# Varying an antibody Fv against ribosomal protein S6

The target is ribosomal protein S6 from Harpellales.

Target sequence: MPLYEILSISKAGLHKIIMGDLLKQTATKVLDQGGAVRGFMRMSNDQPLPYKIRKDKIWQTNGMYWAFHFYSNPTVANNLLIEMRKDDRVLRANLVKVGDKLNDYIKLKDKTIMPSV

Starting Fv, with the heavy chain (HC) and light chain (LC) each numbered sequentially: VH: QVQLVQSGAEVKKPGSSVKVSCKASGYTFDDYDIHWVRQAPGQGLEWMGIIFTFFGVAYYNQRFKGRVTITADESTSTAYMELSSLRSEDTAVYYCARSPLIDYYLDYWGQGTLVTVSS VL: DIVMTQTPLSLSVTPGQPASISCRSSQSLLFSFGYNSLHWYLQKPGQSPQLLIYKASNRFSGVPDRFSGSGSGTDFTLKISRVEAEDVGVYYCMQDLIFPRTFGQGTKLEIK

Folding the sequences together gives this model.
């Protein structure tokens, strides 16, 4: 099973319970379809967006960045992305197969075989 | 200085529940996640679960078959682990430990809480 | 579940001599290219575990430079260049690639 990352921007100011329900929803979808979960990563607090995003006819100027890492078949991953993009709590979501950026990692970093972060 | 201070040792009867606390200090509680790990006498380490503290979402090792509940209270910077339907095999030292936002390695550990299950 | 296998399970070393501990995973621990989801802990007698090495090769703050980690994918090694009396305890590897997180069985290090 490939490793996927969904990088997401959520509406700013959502209550922790509402965000928690979103995270549970995403992980449950993967687990129920026989996938595996690595975890969630909060990449930012609520912050100004570099550009406005229109969601449900309202322009959003702030958001919170987070990532979800999981293993699944490609169909489950794409279906999850579609569901997330339809969710009113989610401003933006992008799916990346981890390892698709091998050249970017090599170009950007570090002469060691295993970069330090 | 980062510290994780756990509640004291407990003696419990089979079939009961235990709730262990883990109070964090020296850092912003919601910027790190909390894991629970146990160690039976003379045995290795066993991961029980994690709470993503900012989101209030927990995930558990399925070996515990829904007997574990992990919670956190940001206002008191305290995480909790509750284990129900205790058995003698649950006699162990229970540790809390934290992980950074972008990784899941356990950088600081609590002192451990001995839970003894005996009739 | 990812199975973590450590060898040896017990190691007796003369002070000042090197030590080497192996950890093998049942599947690759690469999260991304050049980034391994493998960590090393030491549990000294009567103490909580403490982080030694994270991401296969990075020493945690305050860890002496006689400790080093190497390896990638499924095979990892912890080395102690010169064992000291304070290094006694049980060494564990851990993977954080997927749930559940899993530890190796432990390697007990003793002084001869």
């Amino acid at each position: 099973m490939p490793l996927y990352e969904i990088l997401s921007i959520s509406k700013a100011g959502l209550h922790k319970i509402i965000m928690g329900d979103l995270l549970k929803q995403t992980a449950t979808k993967v687990l129920d379809q026989g996938g595996a979960v690595r975890g969630f990563m909060r990449m930012s607090n609520d912050q100004p967006l570099p550009y406005k995003i229109r969601k449900d006819k309202i322009w959003q100027t702030n958001g919170m960045y987070w990532a979800f890492h999981f293993y699944s078949n490609p169909t489950v991953a794409n279906n999850l992305l579609i569901e997330m993009r339809k969710d009113d709590r989610v401003l933006r979501a992008n799916l990346v197969k981890v390892g698709d950026k091998l050249n970017d990692y090599i170009k950007l970093k570090d002469k060691t075989i295993m970069p330090s972060v | 200085q980062v510290q994780l201070v756990q509640s004291g040792a407990e003696v419990k009867k089979p079939g009961s529940s235990v709730k262990v606390s883990c109070k964090a200090s020296g850092y912003t509680f919601d910027d790190y996640d909390i894991h629970w790990v146990r160690q039976a006498p003379g045995q290795g380490l066993e991961w029980m679960g994690i709470i993503f503290t900012f989101f209030g979402v927990a995930y558990y090792n399925q070996r515990f078959k829904g007997r574990v509940t992990i919670t956190a209270d940001e206002s008191t910077s305290t995480a909790y682990m509750e284990l129900s339907s205790l058995r003698s095999e649950d006699t162990a030292v229970y540790y809390c430990a934290r992980s950074p936002l972008i990784d899941y390695y356990l950088d600081y550990w609590g002192q451990g809480t001995l839970v003894t299950v005996s009739s | 579940d990812i199975v973590m296998t450590q060898t040896p399970l017990s190691l007796s070393v003369t002070p000042g001599q090197p030590a080497s501990i192996s950890c093998r995973s049942s599947q690759s621990l690469l999260f991304s290219f050049g980034y391994n989801s493998l960590h090393w802990y030491l549990q000294k007698p009567g103490q909580s575990p403490q982080l030694l090495i994270y991401k296969a090769s990075n020493r945690f703050s305050g860890v002496p430079d006689r400790f080093s980690g190497s390896g990638s994918g499924t095979d990892f090694t912890l080395k102690i260049s010169r064992v000291e009396a304070e290094d006694v305890g049980v060494y564990y590897c851990m993977q954080d690639l997927i749930f559940p997180r899993t530890f190796g069985q432990g390697t007990k290090l003793e002084i001869k």

All structures and binding effects described here are computed predictions, not experimental measurements.

## 1. LC D96S

LC D96S versus the starting design: predicted to be about equivalent.

In CDR-L3, LC D96 holds target R38 through a salt bridge and a backbone hydrogen bond. Serine gives up the charge pairing but keeps the hydrogen bond, which suggests that the salt bridge adds little net benefit here. The starting design stays in place.

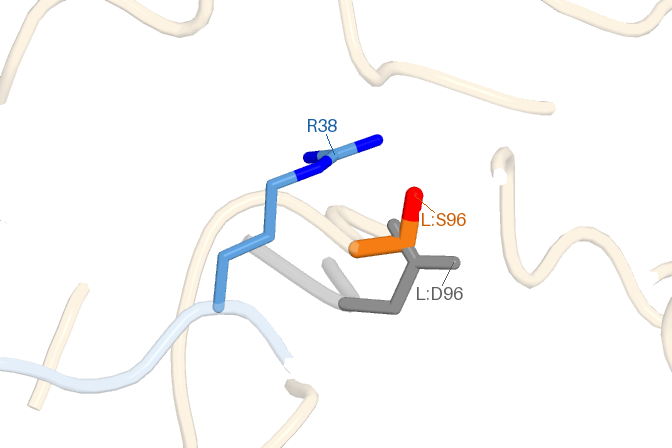
LC D96S beside target R38, with the old side chain in gray, the new one in orange and the target in blue. Dashes in these pictures mark polar contacts in a single prediction; the discussion ignores those that don't recur across predictions.

## 2. HC F54Q

Honestly, HC F54Q looks like a large step backward in the predictions.

HC F54, in CDR-H2, rests against target R42 and M64. An aromatic ring suits both the flat end of an arginine and a greasy methionine. With flexible, polar glutamine in its place, the binder cannot be placed reliably, so there are no new contacts to interpret. Losing the ring is a plausible cause, and the change is dropped.

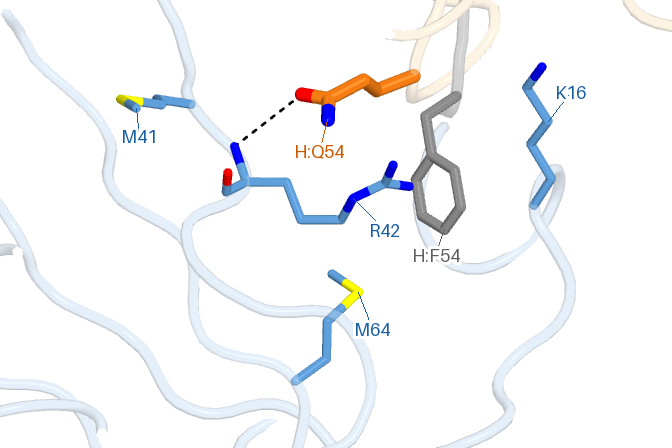
HC F54Q with target K16, M41, R42 and M64.

## 3. LC F99L

With LC F99L, interaction with the target is predicted to be more favourable.

Phenylalanine and leucine do the same job at this CDR-L3 position, lying against target V37 and sharing a backbone-to-backbone hydrogen bond with it. The differences appear elsewhere. HC F55 gains contact with target F40 and M41, and HC D103 forms a salt bridge with target R38, while HC L101 loses touch with target R42.

The smaller side chain may let the whole Fv settle more comfortably. This candidate becomes the best design so far.

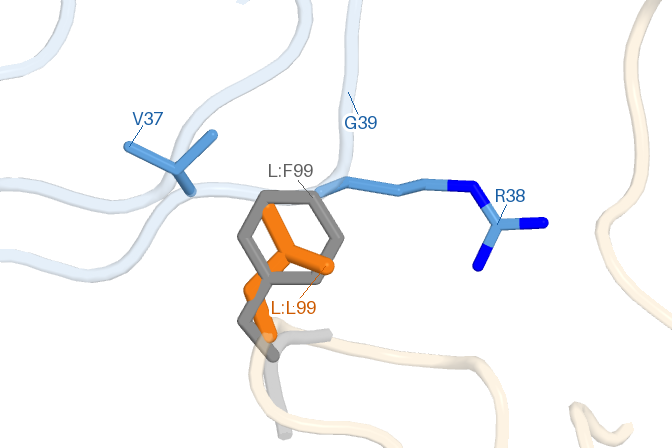
LC F99L with target V37, R38 and G39.

## 4. LC L99Y

After LC L99Y, the binder is expected to bind far more loosely than the best design so far.

Leucine has a defined seat against target V37, backbone hydrogen bond included, but the tyrosine candidate yields no dependable bound structure. Since phenylalanine keeps both interactions, ring size alone seems an incomplete explanation. The added hydroxyl may lack room or a polar partner. Leucine stays.

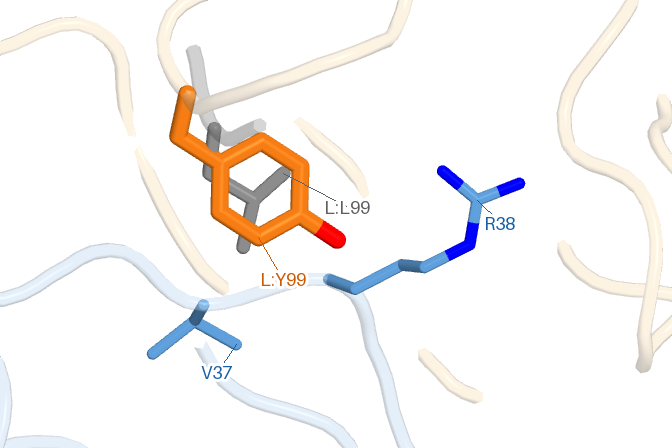
LC L99Y with target V37 and R38.

## 5. HC F55Y

HC F55Y versus the best design so far: predicted to be worse.

HC F55, in CDR-H2, nestles between M19 and L23 on a target helix and F40, M41, R42, M64 and W66 on the target's strands. Tyrosine keeps much of this but loses target F40, M41 and W66. Burying a hydroxyl in such a largely nonpolar site is probably costly, and phenylalanine is retained.

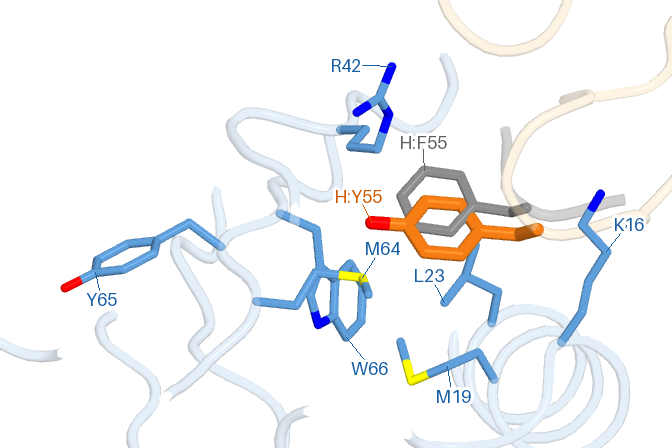
HC F55Y among target residues including M19, L23, R42, M64 and W66.

## 6. LC F33L

Frankly, the modelled effect of LC F33L looks like a wash.

LC F33, in CDR-L1, leans on target L102, whereas the smaller leucine only grazes it. Thinning this contact has no clear cost, so it is probably peripheral. The change is not carried forward.

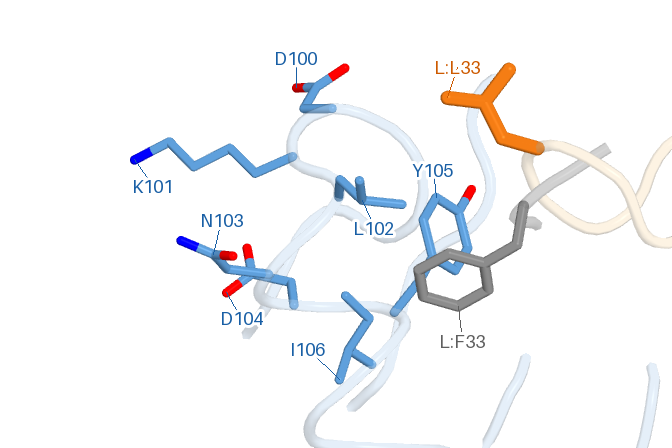
LC F33L beside the target stretch from D100 to I106, including L102.

## 7. LC I98A

Under the LC I98A change, binding is predicted to be disfavoured.

LC I98, in CDR-L3, fits against target A36 and Y71. Alanine makes only glancing contact with target V37, R38 and Y71. Neighbouring LC L97 gains a backbone hydrogen bond to target Y71, but that apparently cannot replace the hydrophobic surface of the branched side chain. Isoleucine stays.

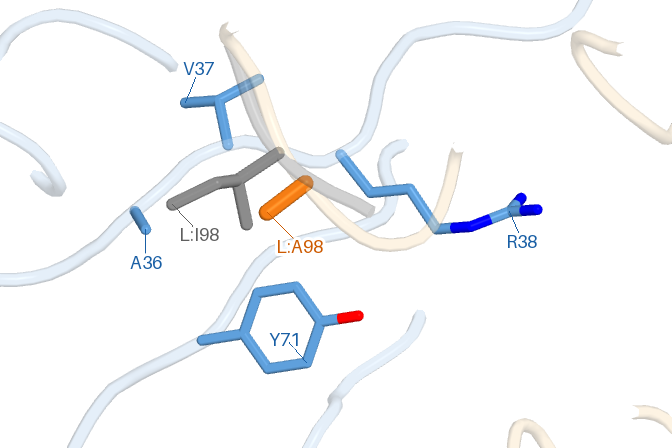
LC I98A with target A36, V37, R38 and Y71.

## 8. HC F54Y

After HC F54Y, the binder is expected to bind much as before.

Tyrosine lies against target R42 and M64 just as phenylalanine does. Set beside the glutamine result, this suggests that the ring is the useful feature, and that this position can accommodate a hydroxyl more easily than HC 55. The best design so far keeps its phenylalanine.

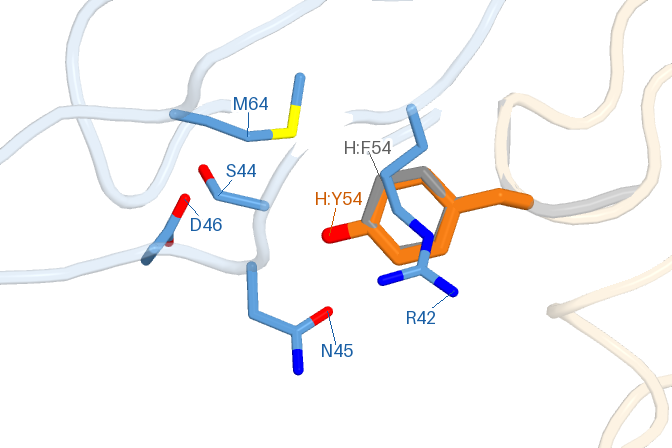
HC F54Y with target R42, S44, N45, D46 and M64.

## 9. LC D96F

Set against the best design so far, LC D96F is computed to be worse.

The backbone hydrogen bond to target R38 survives, and the salt bridge gives way to a ring lying against that arginine. Across the interface, HC F55 loses contact with target M64. Serine also removes the charge and does so without a penalty, so the likelier problem is a bulky nonpolar group in a polar spot. The change is dropped.

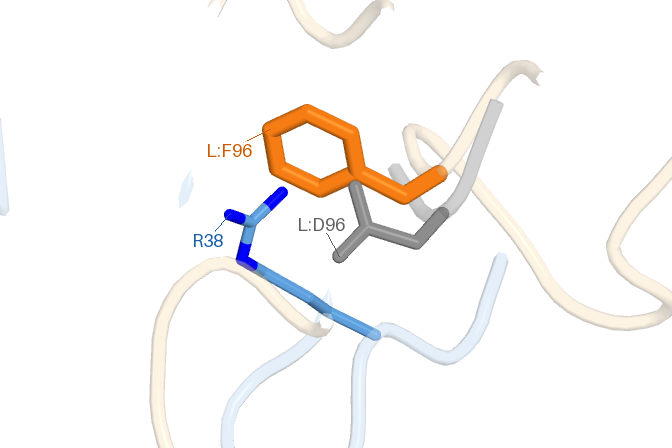
LC D96F beside target R38.

## 10. LC L97W

Honestly, the prediction for LC L97W looks like a major setback.

LC L97, in CDR-L3, sits against the ring of target Y71. With tryptophan there, no trustworthy binding arrangement emerges, so the new contacts are unknown. One reasonable guess is that the large indole crowds a loop whose backbone runs close to the target. Leucine is retained.

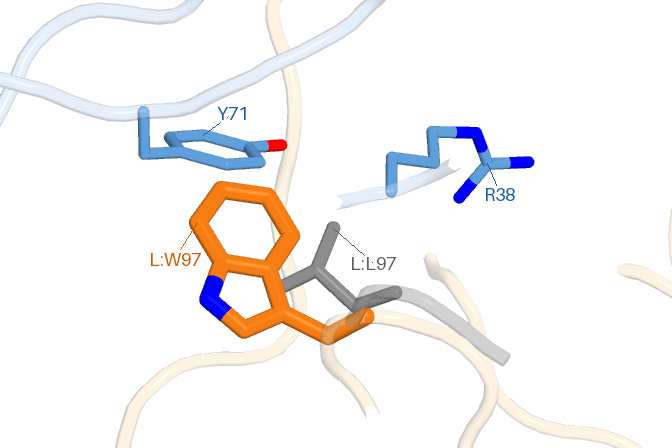
LC L97W laid onto the earlier design's pose, with target R38 and Y71.

## 11. LC S37N

With LC S37N, the modelled interaction becomes less favourable.

Serine and asparagine both hydrogen-bond to target R38 from this CDR-L1 position, so that bond does not explain the result. However, LC F31 no longer rests against the same arginine. The longer amide may disturb the fit around it. Serine stays.

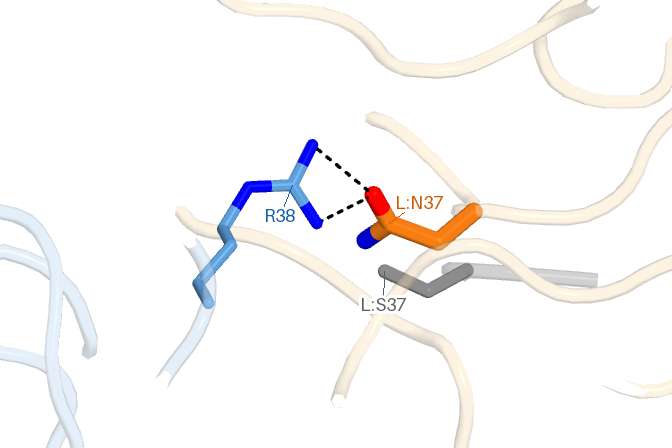
LC S37N beside target R38.

## 12. HC I102G

After HC I102G, the binder is predicted to bind more tightly.

HC I102, in CDR-H3, presses against target M41, while glycine only brushes target R38 and M41. Elsewhere, LC S32 gains contact with target V98, and HC F55 loses target F40 and M41.

These contacts do not readily explain a gain. Glycine may relieve crowding or allow a loop shape that isoleucine resists. This candidate, carrying HC I102G and LC F99L, becomes the best design so far.

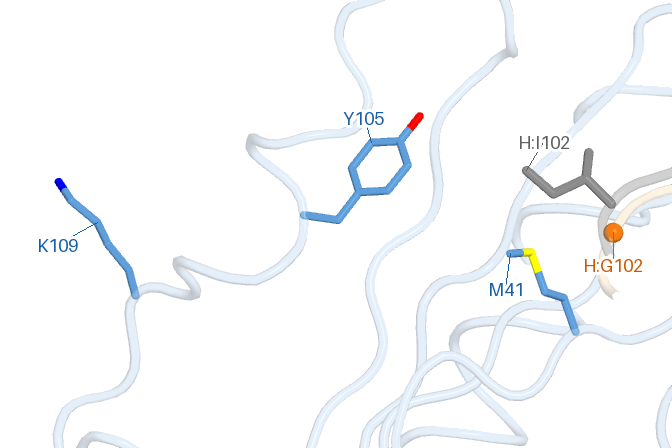
HC I102G with target M41, Y105 and K109.

## 13. LC D96S

LC D96S versus the best design so far: predicted to be better.

As in candidate 1, serine loses the salt bridge to target R38 and keeps the backbone hydrogen bond. This time LC Y35 also gains a hydrogen bond to that arginine, LC F31 meets target H69, and HC F55 regains target F40. HC Y104 loses contact with target G39, as does LC S32 with target V98.

The same change is neutral in the starting design, so its value appears to depend on LC F99L, HC I102G or both. Perhaps a small, neutral residue now lets its neighbours arrange themselves better around the arginine. LC D96S is carried forward.

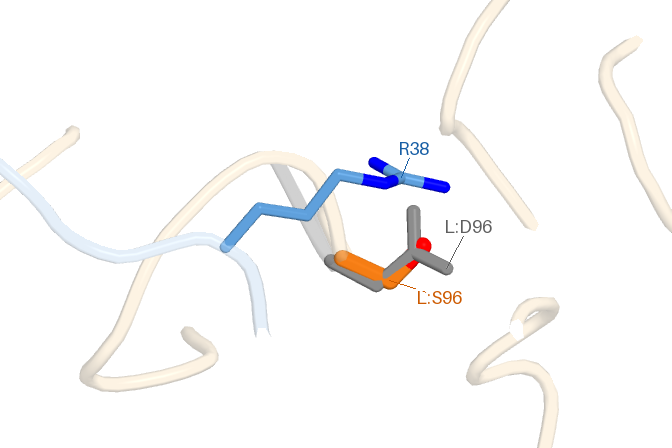
LC D96S beside target R38.

## 14. HC D31T

Frankly, HC D31T looks like a step backward in predicted binding.

HC D31, in CDR-H1, forms a salt bridge with target R42, which uncharged threonine hardly reaches. HC F55 also loses target M64, and a salt bridge gained between framework residue HC E74 and target K16 does not appear to compensate. Unlike the aspartate at LC 96, this one seems to be worth its charge, and it stays.

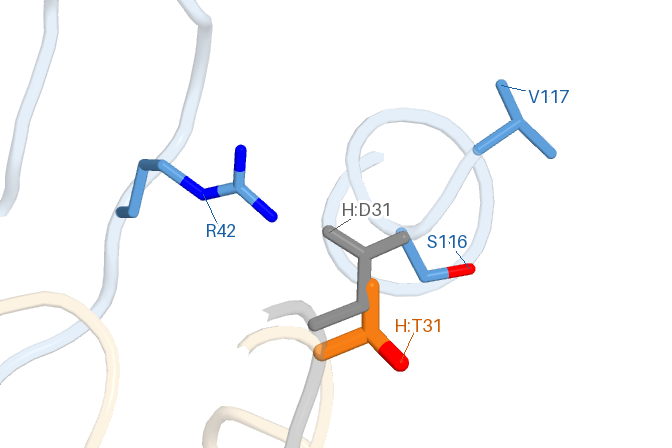
HC D31T with target R42, S116 and V117.

## 15. LC F33P

Under the LC F33P change, predicted binding is essentially unaffected.

In the best design so far, LC F33 only skims target Y105. Proline makes no lasting contact with the target, and HC F55 loses touch with target F40. Together with the leucine result, this suggests that LC 33 contributes little. The change is not kept.

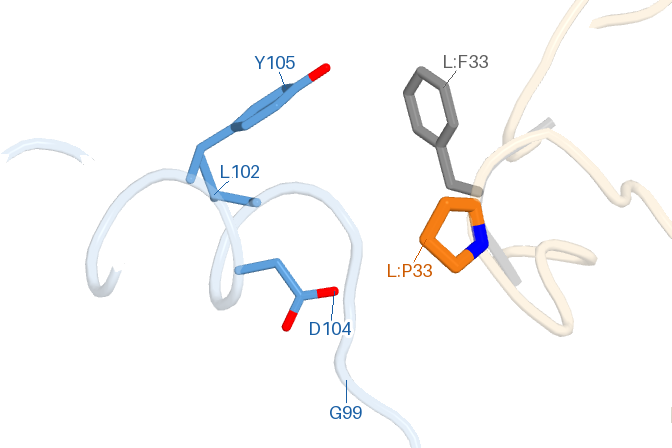
LC F33P with target G99, L102, D104 and Y105.

## The best design overall

Candidate 13 comes out on top, combining HC I102G with LC D96S/F99L. It is predicted to be far better than the starting design, and its interface is modelled with confidence.

Final sequence: VH: QVQLVQSGAEVKKPGSSVKVSCKASGYTFDDYDIHWVRQAPGQGLEWMGIIFTFFGVAYYNQRFKGRVTITADESTSTAYMELSSLRSEDTAVYYCARSPLGDYYLDYWGQGTLVTVSS VL: DIVMTQTPLSLSVTPGQPASISCRSSQSLLFSFGYNSLHWYLQKPGQSPQLLIYKASNRFSGVPDRFSGSGSGTDFTLKISRVEAEDVGVYYCMQSLILPRTFGQGTKLEIK

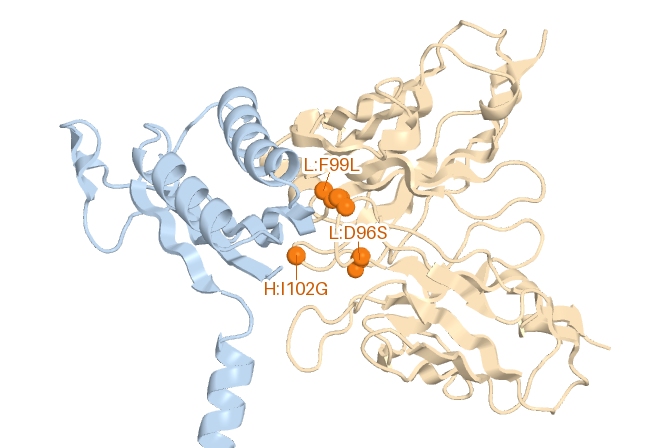
The whole final complex, with the target in pale blue, the binder in pale orange and the side chains that differ from the start as orange spheres.

## What this target wants from a binder

On the heavy chain, the predictions favour aromatic rings in CDR-H2. HC 55 prefers phenylalanine to tyrosine in the largely nonpolar site around target M19, L23, M64 and W66. HC 54 accepts either ring against target R42 and M64, but fares badly with glutamine. Nearby, aspartate is favoured at HC 31, where it pairs with target R42. In CDR-H3, glycine beats isoleucine at HC 102 despite touching the target less.

On the light chain, they favour medium-sized aliphatic residues along target A36, V37 and Y71: leucine at LC 97, isoleucine at LC 98 and leucine at LC 99. Around target R38, they favour small polar residues, with serine at LC 37 and, once the other retained changes are present, at LC 96. That arginine is also held by HC Y104 and by LC F31, Y35 and R101, although no candidate varies those positions. LC 33 appears tolerant.

The predictions argue against extra bulk at LC 37, 96 and 97, tyrosine at HC 55 or LC 99, trimming LC 98 to alanine, and giving up the ring at HC 54 or the charge at HC 31.